# Tuning an antibody Fv against a regulator of ribonuclease activity B domain

The starting design is an antibody Fv that spans helical, strand and loop surfaces of its target, a regulator of ribonuclease activity B domain-containing protein from Pseudomonadota. Every structure and outcome here is a model's prediction, plausible but untested by experiment.

Target: MIIDEKSTSDVLKQYQELGFDLTKPMIIEFFIGGSQKNLQSIESQLISYRQDFQISIEQDEFGEMWTCYCSVNIVPSLENILAIETTLFGIAQKNDCNYEGFGSYGN

Starting design: VH: QITLKESGPTLVKPTQTLTLTCTVSGFKLSARAINWIRQPPGKALEWLGVIFLNDEKDYNAAFMSRLTITKDNSKNQVVLTMNNMDPVDTATYYCARGRSGLLMGAFLYWGQGTLVTVSS VL: DIQMTQSPSSLSASVGDRVTITCKASQDIFFFLAWYQQKPGKAPKLLIYDATTRQTGVPDRFSGSGYGTDFTFTISSLQPEDIATYFCQQYLSSPPTFGQGTKLEIK

Predicted complex (target, then binder):
Amino acid sequence: MIIDEKSTSDVLKQYQELGFDLTKPMIIEFFIGGSQKNLQSIESQLISYRQDFQISIEQDEFGEMWTCYCSVNIVPSLENILAIETTLFGIAQKNDCNYEGFGSYGN
Amino acid sequence: QITLKESGPTLVKPTQTLTLTCTVSGFKLSARAINWIRQPPGKALEWLGVIFLNDEKDYNAAFMSRLTITKDNSKNQVVLTMNNMDPVDTATYYCARGRSGLLMGAFLYWGQGTLVTVSS
Amino acid sequence: DIQMTQSPSSLSASVGDRVTITCKASQDIFFFLAWYQQKPGKAPKLLIYDATTRQTGVPDRFSGSGYGTDFTFTISSLQPEDIATYFCQQYLSSPPTFGQGTKLEIK
């Protein structure tokens, strides 16, 4: 996946359509896919990047793939989200993992 | 490994109340939203509603007058209650989960489904 | 509610053929579209999300394209195991809604 400002902006438009208040902090989760070993090996680097990340790792039902969820409570401006997406893409790429986007249940 | 499984009665008489239970494993209900989706035989899937981490709910307006979704985090169970069943409610009922933070799709994890027949 | 209209409703093709299915949304859904495969008696299987992104473990003969209201799902070289019903789903707004499906058969 390539970081695309238009796609990130469209997700924020979806949040507005759903009635979320984008001027207030909300919990945003960022997704990184990979093997369990590779995801566990980058966990300390993810926490070093943001000490306020809450991290959980889950196994995919259909295979040996795993997803790391990096959660943080932030104001979801385009700039804030893109900065995190760009950093997580770089970390994932260097460690044979894939940055897979972000989501939120809102505020 | 994430799993979801629906259980409950497979035959219900018209006007009766349907109660289905979704039992989950491999994740905590306090951290993830669970959706109920049904499929009448040979027809499109219909989303019924969702229960979120904090017990807030969103129901499809078409069903909300007779639909209740509840959960018990300690039992890993989500319960669908649908009142006043009619033969047109005959369908396979699924519980499903997206990726965390994806509200209404794409649904990555599905239970096997349970067919509920409504007939006299 | 956003209506999803698929075309065609059924399709017969030979092994090795290129198969194309379309999905039209009644309003702009940006990229918030998924494609599913469903075999008889089974739960749906997610193939494509965000209009163009293959779910992990999905063969690369499956692809999606489109943005806005017009979306296309393609199987580049049909295989015998691809016999199923395929359908789209929008998730821009509540309630999420599904196409009526396209039943794919082998000649």

Residues are numbered sequentially along each chain. The light chain covers the helical face, with Phe30, Phe31 and Phe32 lying around target Asp10, and Tyr91 and Leu92 meeting target Gln14. The heavy chain pairs Arg32, Arg97 and Arg99 with a set of glutamates on the target's strands: Glu29, Glu58 and Glu100. All three heavy CDRs converge on target Tyr105, a loop residue.

## Step 1: heavy A33D/L102P

With heavy A33D/L102P, predicted binding is much weaker than for the start, which remains the incumbent. In CDR-H1, Asp33 still touches target Tyr105 but lacks alanine's backbone hydrogen bond to it. In CDR-H3, Leu102 rests on target Phe31, whereas proline only grazes target Gly103 and Ser104. Heavy Phe52 and Gly101 also lose their hold on Tyr105. Either the added charge or the stiffer loop could be responsible.

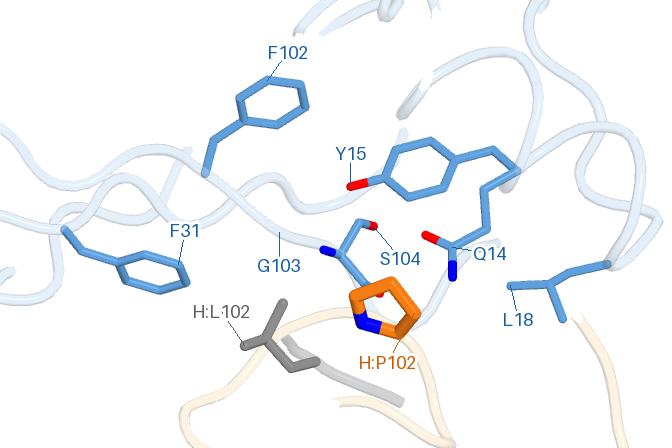
Heavy L102P near target Phe31, Gly103 and Ser104, with the old side chain gray, the new one orange and target residues blue. Here and below, any dashes link polar atoms that lie close in one sampled model; the text goes by what most predictions agree on, which may be fewer bonds.

## Step 2: heavy R32K/light F30H

The pair heavy R32K/light F30H scores far below the incumbent. Heavy Arg32, in CDR-H1, forms salt bridges with target Glu29 and Glu58, while lysine holds only Glu29. Light Phe30, in CDR-L1, lies against target Asp10 and Lys13, while histidine merely brushes Asp10. The backbone hydrogen bonds from heavy Ala33 and Gly101 to target Tyr105 disappear too. This step alone cannot divide the blame.

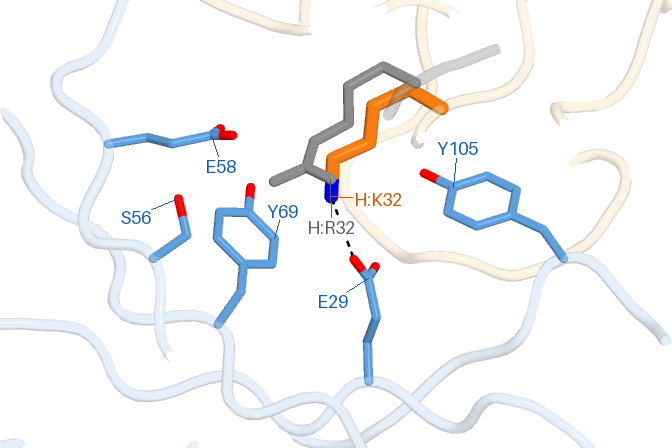
Heavy R32K beside target Glu29, Glu58 and Tyr105.

## Step 3: heavy R32K

Heavy R32K alone is predicted to bind much more weakly. Lysine now reaches target Glu29 and Glu58, yet heavy Ala33 and Gly101 again lose their hydrogen bonds to target Tyr105. Charge is apparently not enough: arginine's broad guanidinium group may set a geometry that the neighboring backbone depends on.

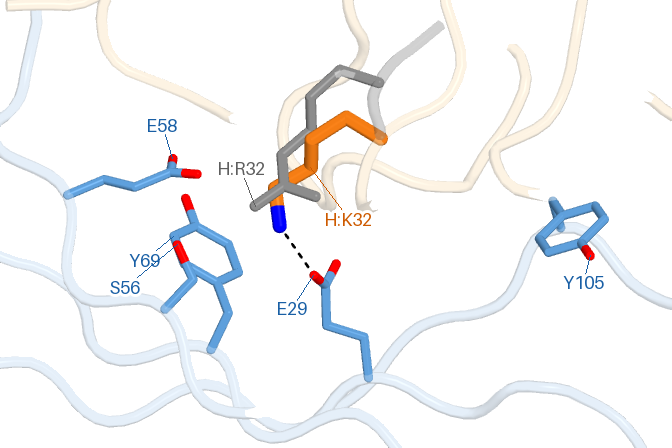
Heavy R32K among target Glu29, Glu58, Tyr69 and Tyr105.

## Step 4: light F30H

On its own, light F30H also scores far below the incumbent. Histidine stays against target Lys13 but gives up Asp10. The smaller, more polar ring probably covers this helical surface less well. Each half of the earlier pair is therefore costly by itself.

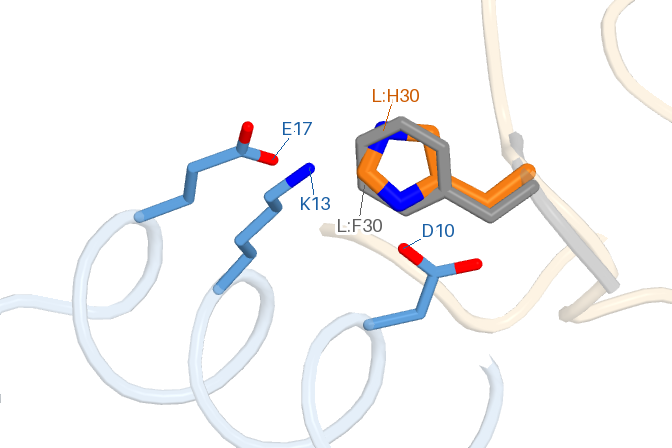
Light F30H beside target Asp10, Lys13 and Glu17.

## Step 5: heavy G101P

Predicted binding is far weaker after heavy G101P. This CDR-H3 glycine hydrogen-bonds to target Tyr105 through its backbone, and the proline variant cannot be placed reliably on the target. Proline restricts backbone angles and has no amide hydrogen, so it plausibly disrupts a loop shape that glycine allows.

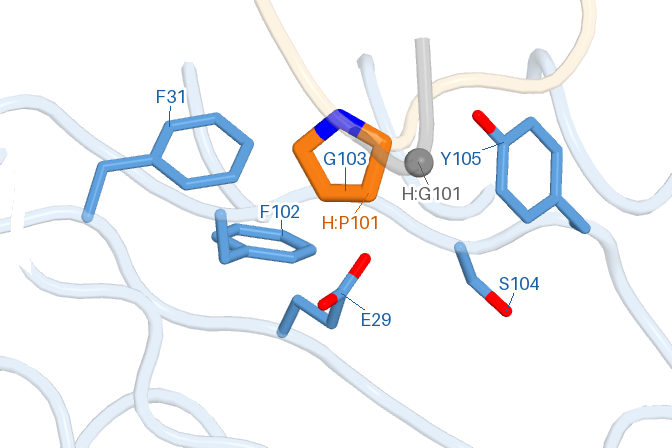
Heavy G101P laid onto the incumbent's pose, near target Phe31, Ser104 and Tyr105.

## Step 6: heavy L53V

Heavy L53V scores far below the incumbent. Leu53, in CDR-H2, leans on target Tyr105, and with valine the model finds no dependable binding arrangement. Valine is hydrophobic too, but shorter and branched nearer the backbone, so it may fall short of the ring.

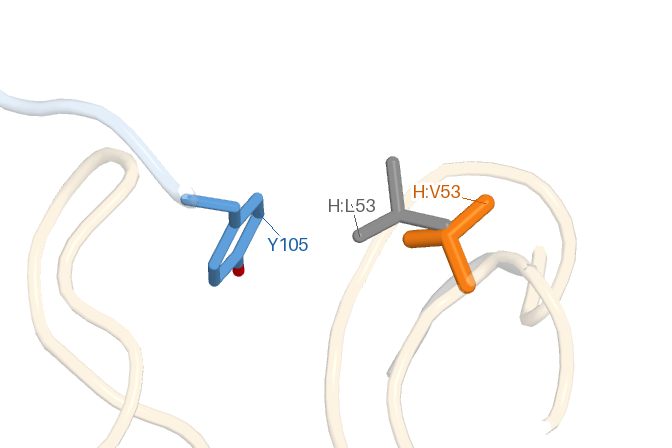
Heavy L53V laid onto the incumbent's pose, beside target Tyr105.

## Step 7: light F32L

The light F32L variant is predicted to bind more weakly. Phe32, in CDR-L1, spans target Asp10, Val11 and Gln14. With leucine, the Fv sits differently and this position meets target Lys13 instead. A broad, flat ring seems to help hold the light chain in register along the helix.

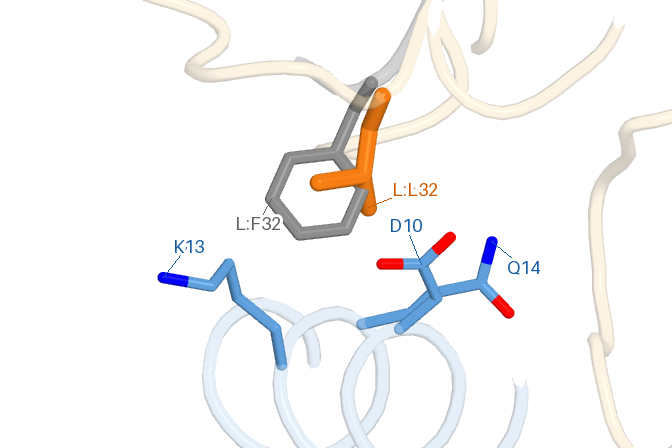
Light F32L near target Asp10, Lys13 and Gln14, with the incumbent laid onto the variant's pose.

## Step 8: heavy F27L

Heavy F27L makes predicted binding much weaker. Phe27, in CDR-H1, only skims target Glu58, yet the leucine variant has no trustworthy placement. So faint a contact does not explain the loss; the ring may instead support the loop that carries heavy Arg32 and Ala33.

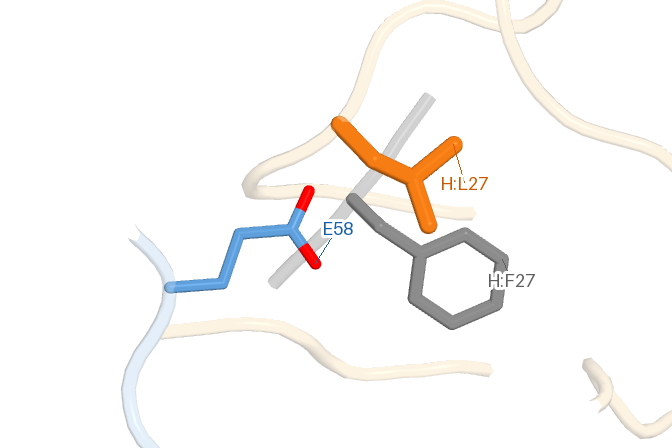
Heavy F27L near target Glu58.

## Step 9: heavy G101D

With heavy G101D, the design scores far below the incumbent. Aspartate makes no lasting target contact, and glycine's hydrogen bond to target Tyr105 is gone. Heavy Ala33 also leaves Tyr105 and heavy Arg32 loses target Glu29, although heavy Leu103 picks up target Ser104. Taken with the proline result, this suggests that the position needs glycine's small size or backbone freedom.

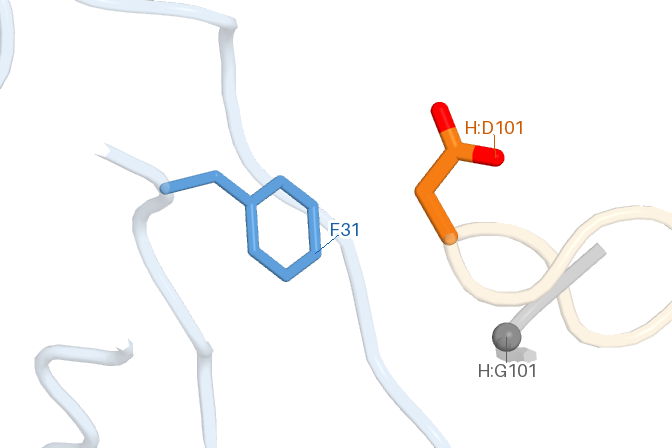
Heavy G101D near target Phe31, with the incumbent laid onto the variant's pose.

## Step 10: heavy R99Y

Heavy R99Y is predicted to bind much more weakly, so the start is still the incumbent. Arg99, in CDR-H3, forms a salt bridge with target Glu100, while the variant's position on the target is uncertain. Neutral tyrosine cannot replace that charge pairing, and its rigid ring may also disturb the loop.

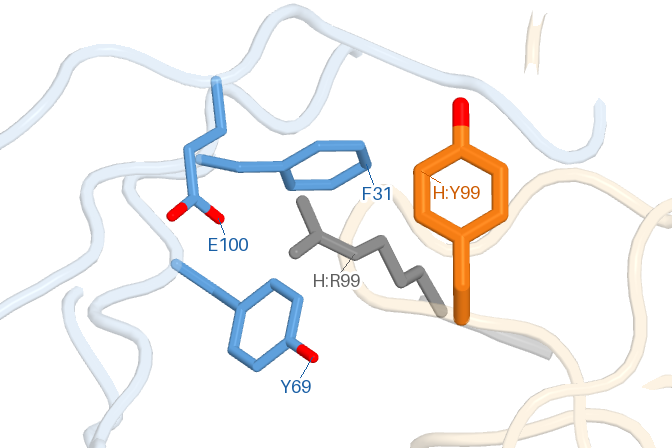
Heavy R99Y laid onto the incumbent's pose, near target Phe31, Tyr69 and Glu100.

## Step 11: heavy L108I

Heavy L108I is predicted to bind more tightly and becomes the incumbent. Neither leucine nor isoleucine at this CDR-H3 position touches the target consistently, but light Leu92 gains a backbone hydrogen bond to target Gln14. The effect is presumably indirect, perhaps through how CDR-H3 settles against the rest of the Fv.

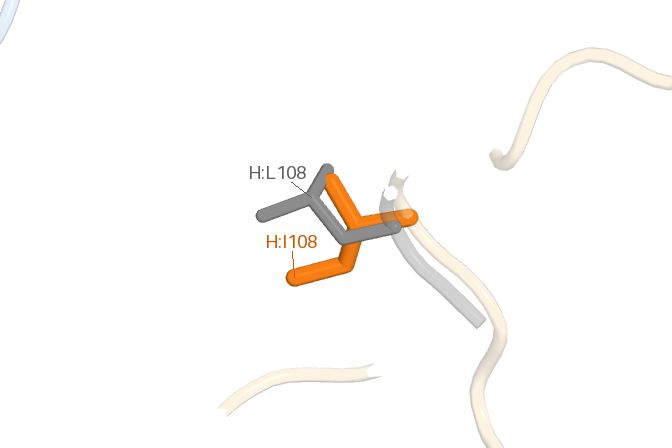
Heavy L108I, with no target residue close enough to be drawn.

## Step 12: heavy I108G/light L92F

Predicted binding is stronger with heavy I108G/light L92F, and both changes carry forward. Heavy position 108 still has no stable target contact. In CDR-L3, Phe92 loses leucine's backbone hydrogen bond to target Gln14 but lies across Gln14 and Glu17, and light Ser93 now meets Glu17 as well. Meanwhile, heavy Arg99 comes away from target Phe31 and Glu100, and heavy Ser100 loses a hydrogen bond to target Glu29. Wider coverage of the helix may outweigh those losses, or glycine may relax CDR-H3; neither change is tested alone.

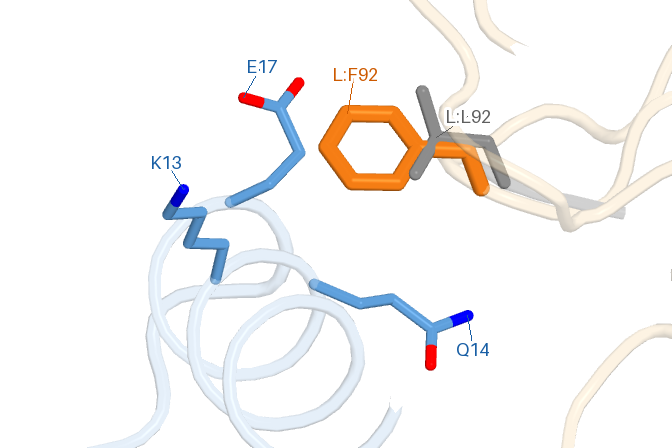
Light L92F beside target Lys13, Gln14 and Glu17.

## Step 13: heavy R99Y

Repeated in this background, heavy R99Y scores below the incumbent and is dropped. Here neither arginine nor tyrosine holds a steady target contact, so a broken salt bridge cannot be the explanation. Heavy Ala33 and Phe52 lose target Tyr105, while light Phe92 gains target Lys13. Both tests of this change would fit tyrosine unsettling the heavy-chain loops.

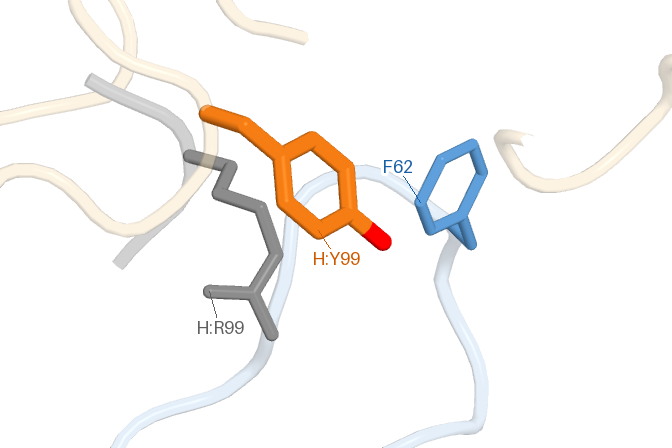
Heavy R99Y near target Phe62.

## Step 14: heavy L103F

Heavy L103F scores above the incumbent and replaces it. In CDR-H3, Leu103 contacts target Phe20 and Tyr105, whereas phenylalanine contacts target Leu18 and Tyr105. The larger aromatic side chain may better fill the hydrophobic space between the helix and the tyrosine.

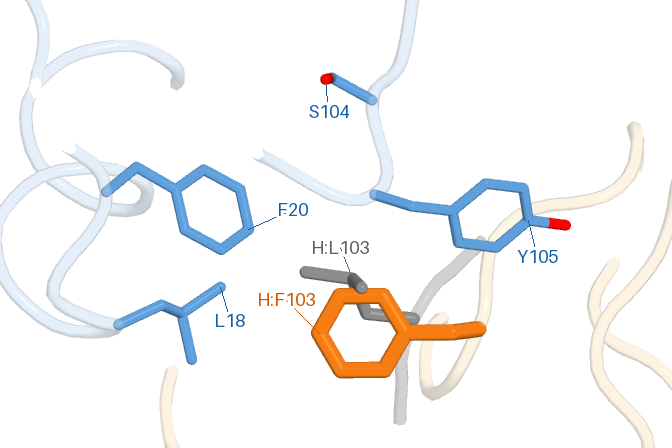
Heavy L103F among target Leu18, Phe20, Ser104 and Tyr105.

## Step 15: heavy R32K/light F30H

Applied to the updated incumbent, heavy R32K/light F30H gives weaker predicted binding and is not kept. Heavy Lys32 retains target Glu29 and Tyr69 but loses the salt bridge to Glu58. Light His30 keeps target Asp10 but not Lys13, and heavy Gln1 loses its hydrogen bond to the backbone of target Glu61. The gains elsewhere do not appear to make this pair tolerable.

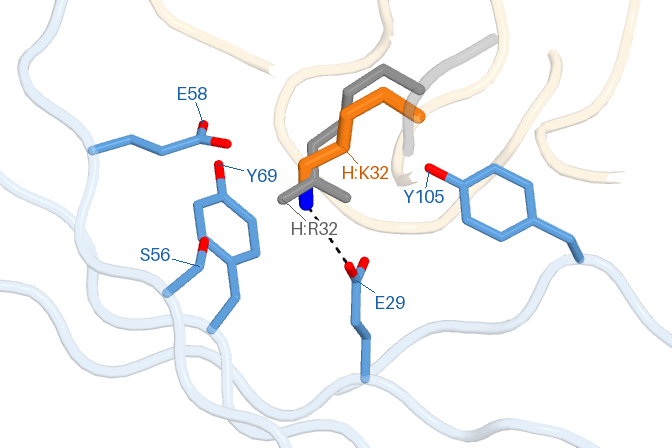
Heavy R32K beside target Glu29, Glu58 and Tyr69.

## Step 16: heavy G98E

The heavy G98E variant is predicted to bind more weakly, and the incumbent stands. Gly98, in CDR-H3, has no persistent target contact, while glutamate reaches target Tyr105 and the Fv shifts. Heavy Phe27 and Lys28 gain target Glu58 and Ser56, respectively, but heavy Leu53 leaves Tyr105, and heavy Arg97 and Gln1 lose hydrogen bonds to target Tyr69 and Glu61. Making room for the side chain probably costs more than the new contacts return.

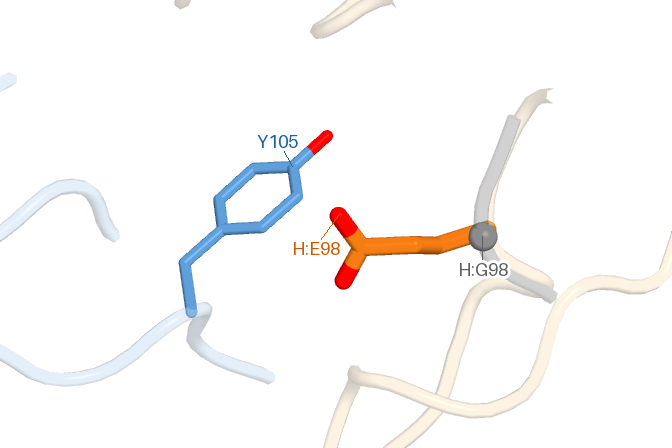
Heavy G98E beside target Tyr105, with the incumbent laid onto the variant's pose.

## The resulting design and what the target wants

The best design comes from step 14. It differs from the start by heavy L103F/L108G and light L92F, and is predicted to bind much more tightly.

Final design: VH: QITLKESGPTLVKPTQTLTLTCTVSGFKLSARAINWIRQPPGKALEWLGVIFLNDEKDYNAAFMSRLTITKDNSKNQVVLTMNNMDPVDTATYYCARGRSGLFMGAFGYWGQGTLVTVSS VL: DIQMTQSPSSLSASVGDRVTITCKASQDIFFFLAWYQQKPGKAPKLLIYDATTRQTGVPDRFSGSGYGTDFTFTISSLQPEDIATYFCQQYFSSPPTFGQGTKLEIK

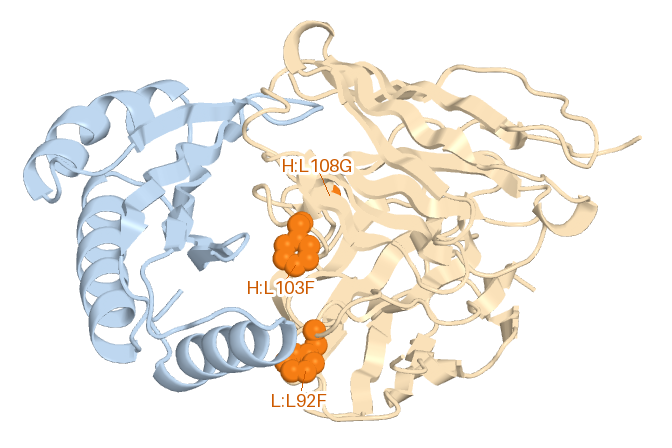
The whole final complex, with the target pale blue, the binder pale orange and the side chains that differ from the start as orange spheres.

The predictions favor a binder that surrounds target Tyr105, with backbone hydrogen bonds from heavy Ala33 and Gly101 and hydrophobic packing from heavy Phe52, Leu53 and Phe103. On the acidic strands they favor arginine, especially at heavy 32, where lysine is a poor substitute. Heavy Arg97 and Arg99 pair with target Glu58 and Glu100 in the final model, though position 97 is never varied.

Along the helix, the predictions favor broad aromatic side chains: phenylalanine at light 30 and 32, and possibly at light 92, where it arrives together with heavy Gly108. They argue against trimming heavy Phe27 or Leu53, putting tyrosine at heavy 99, placing acidic residues at heavy 98 or 101, or putting proline at heavy 101. Positions with little target contact, such as heavy 27 and 108, still matter, probably by shaping the loops that carry the interface.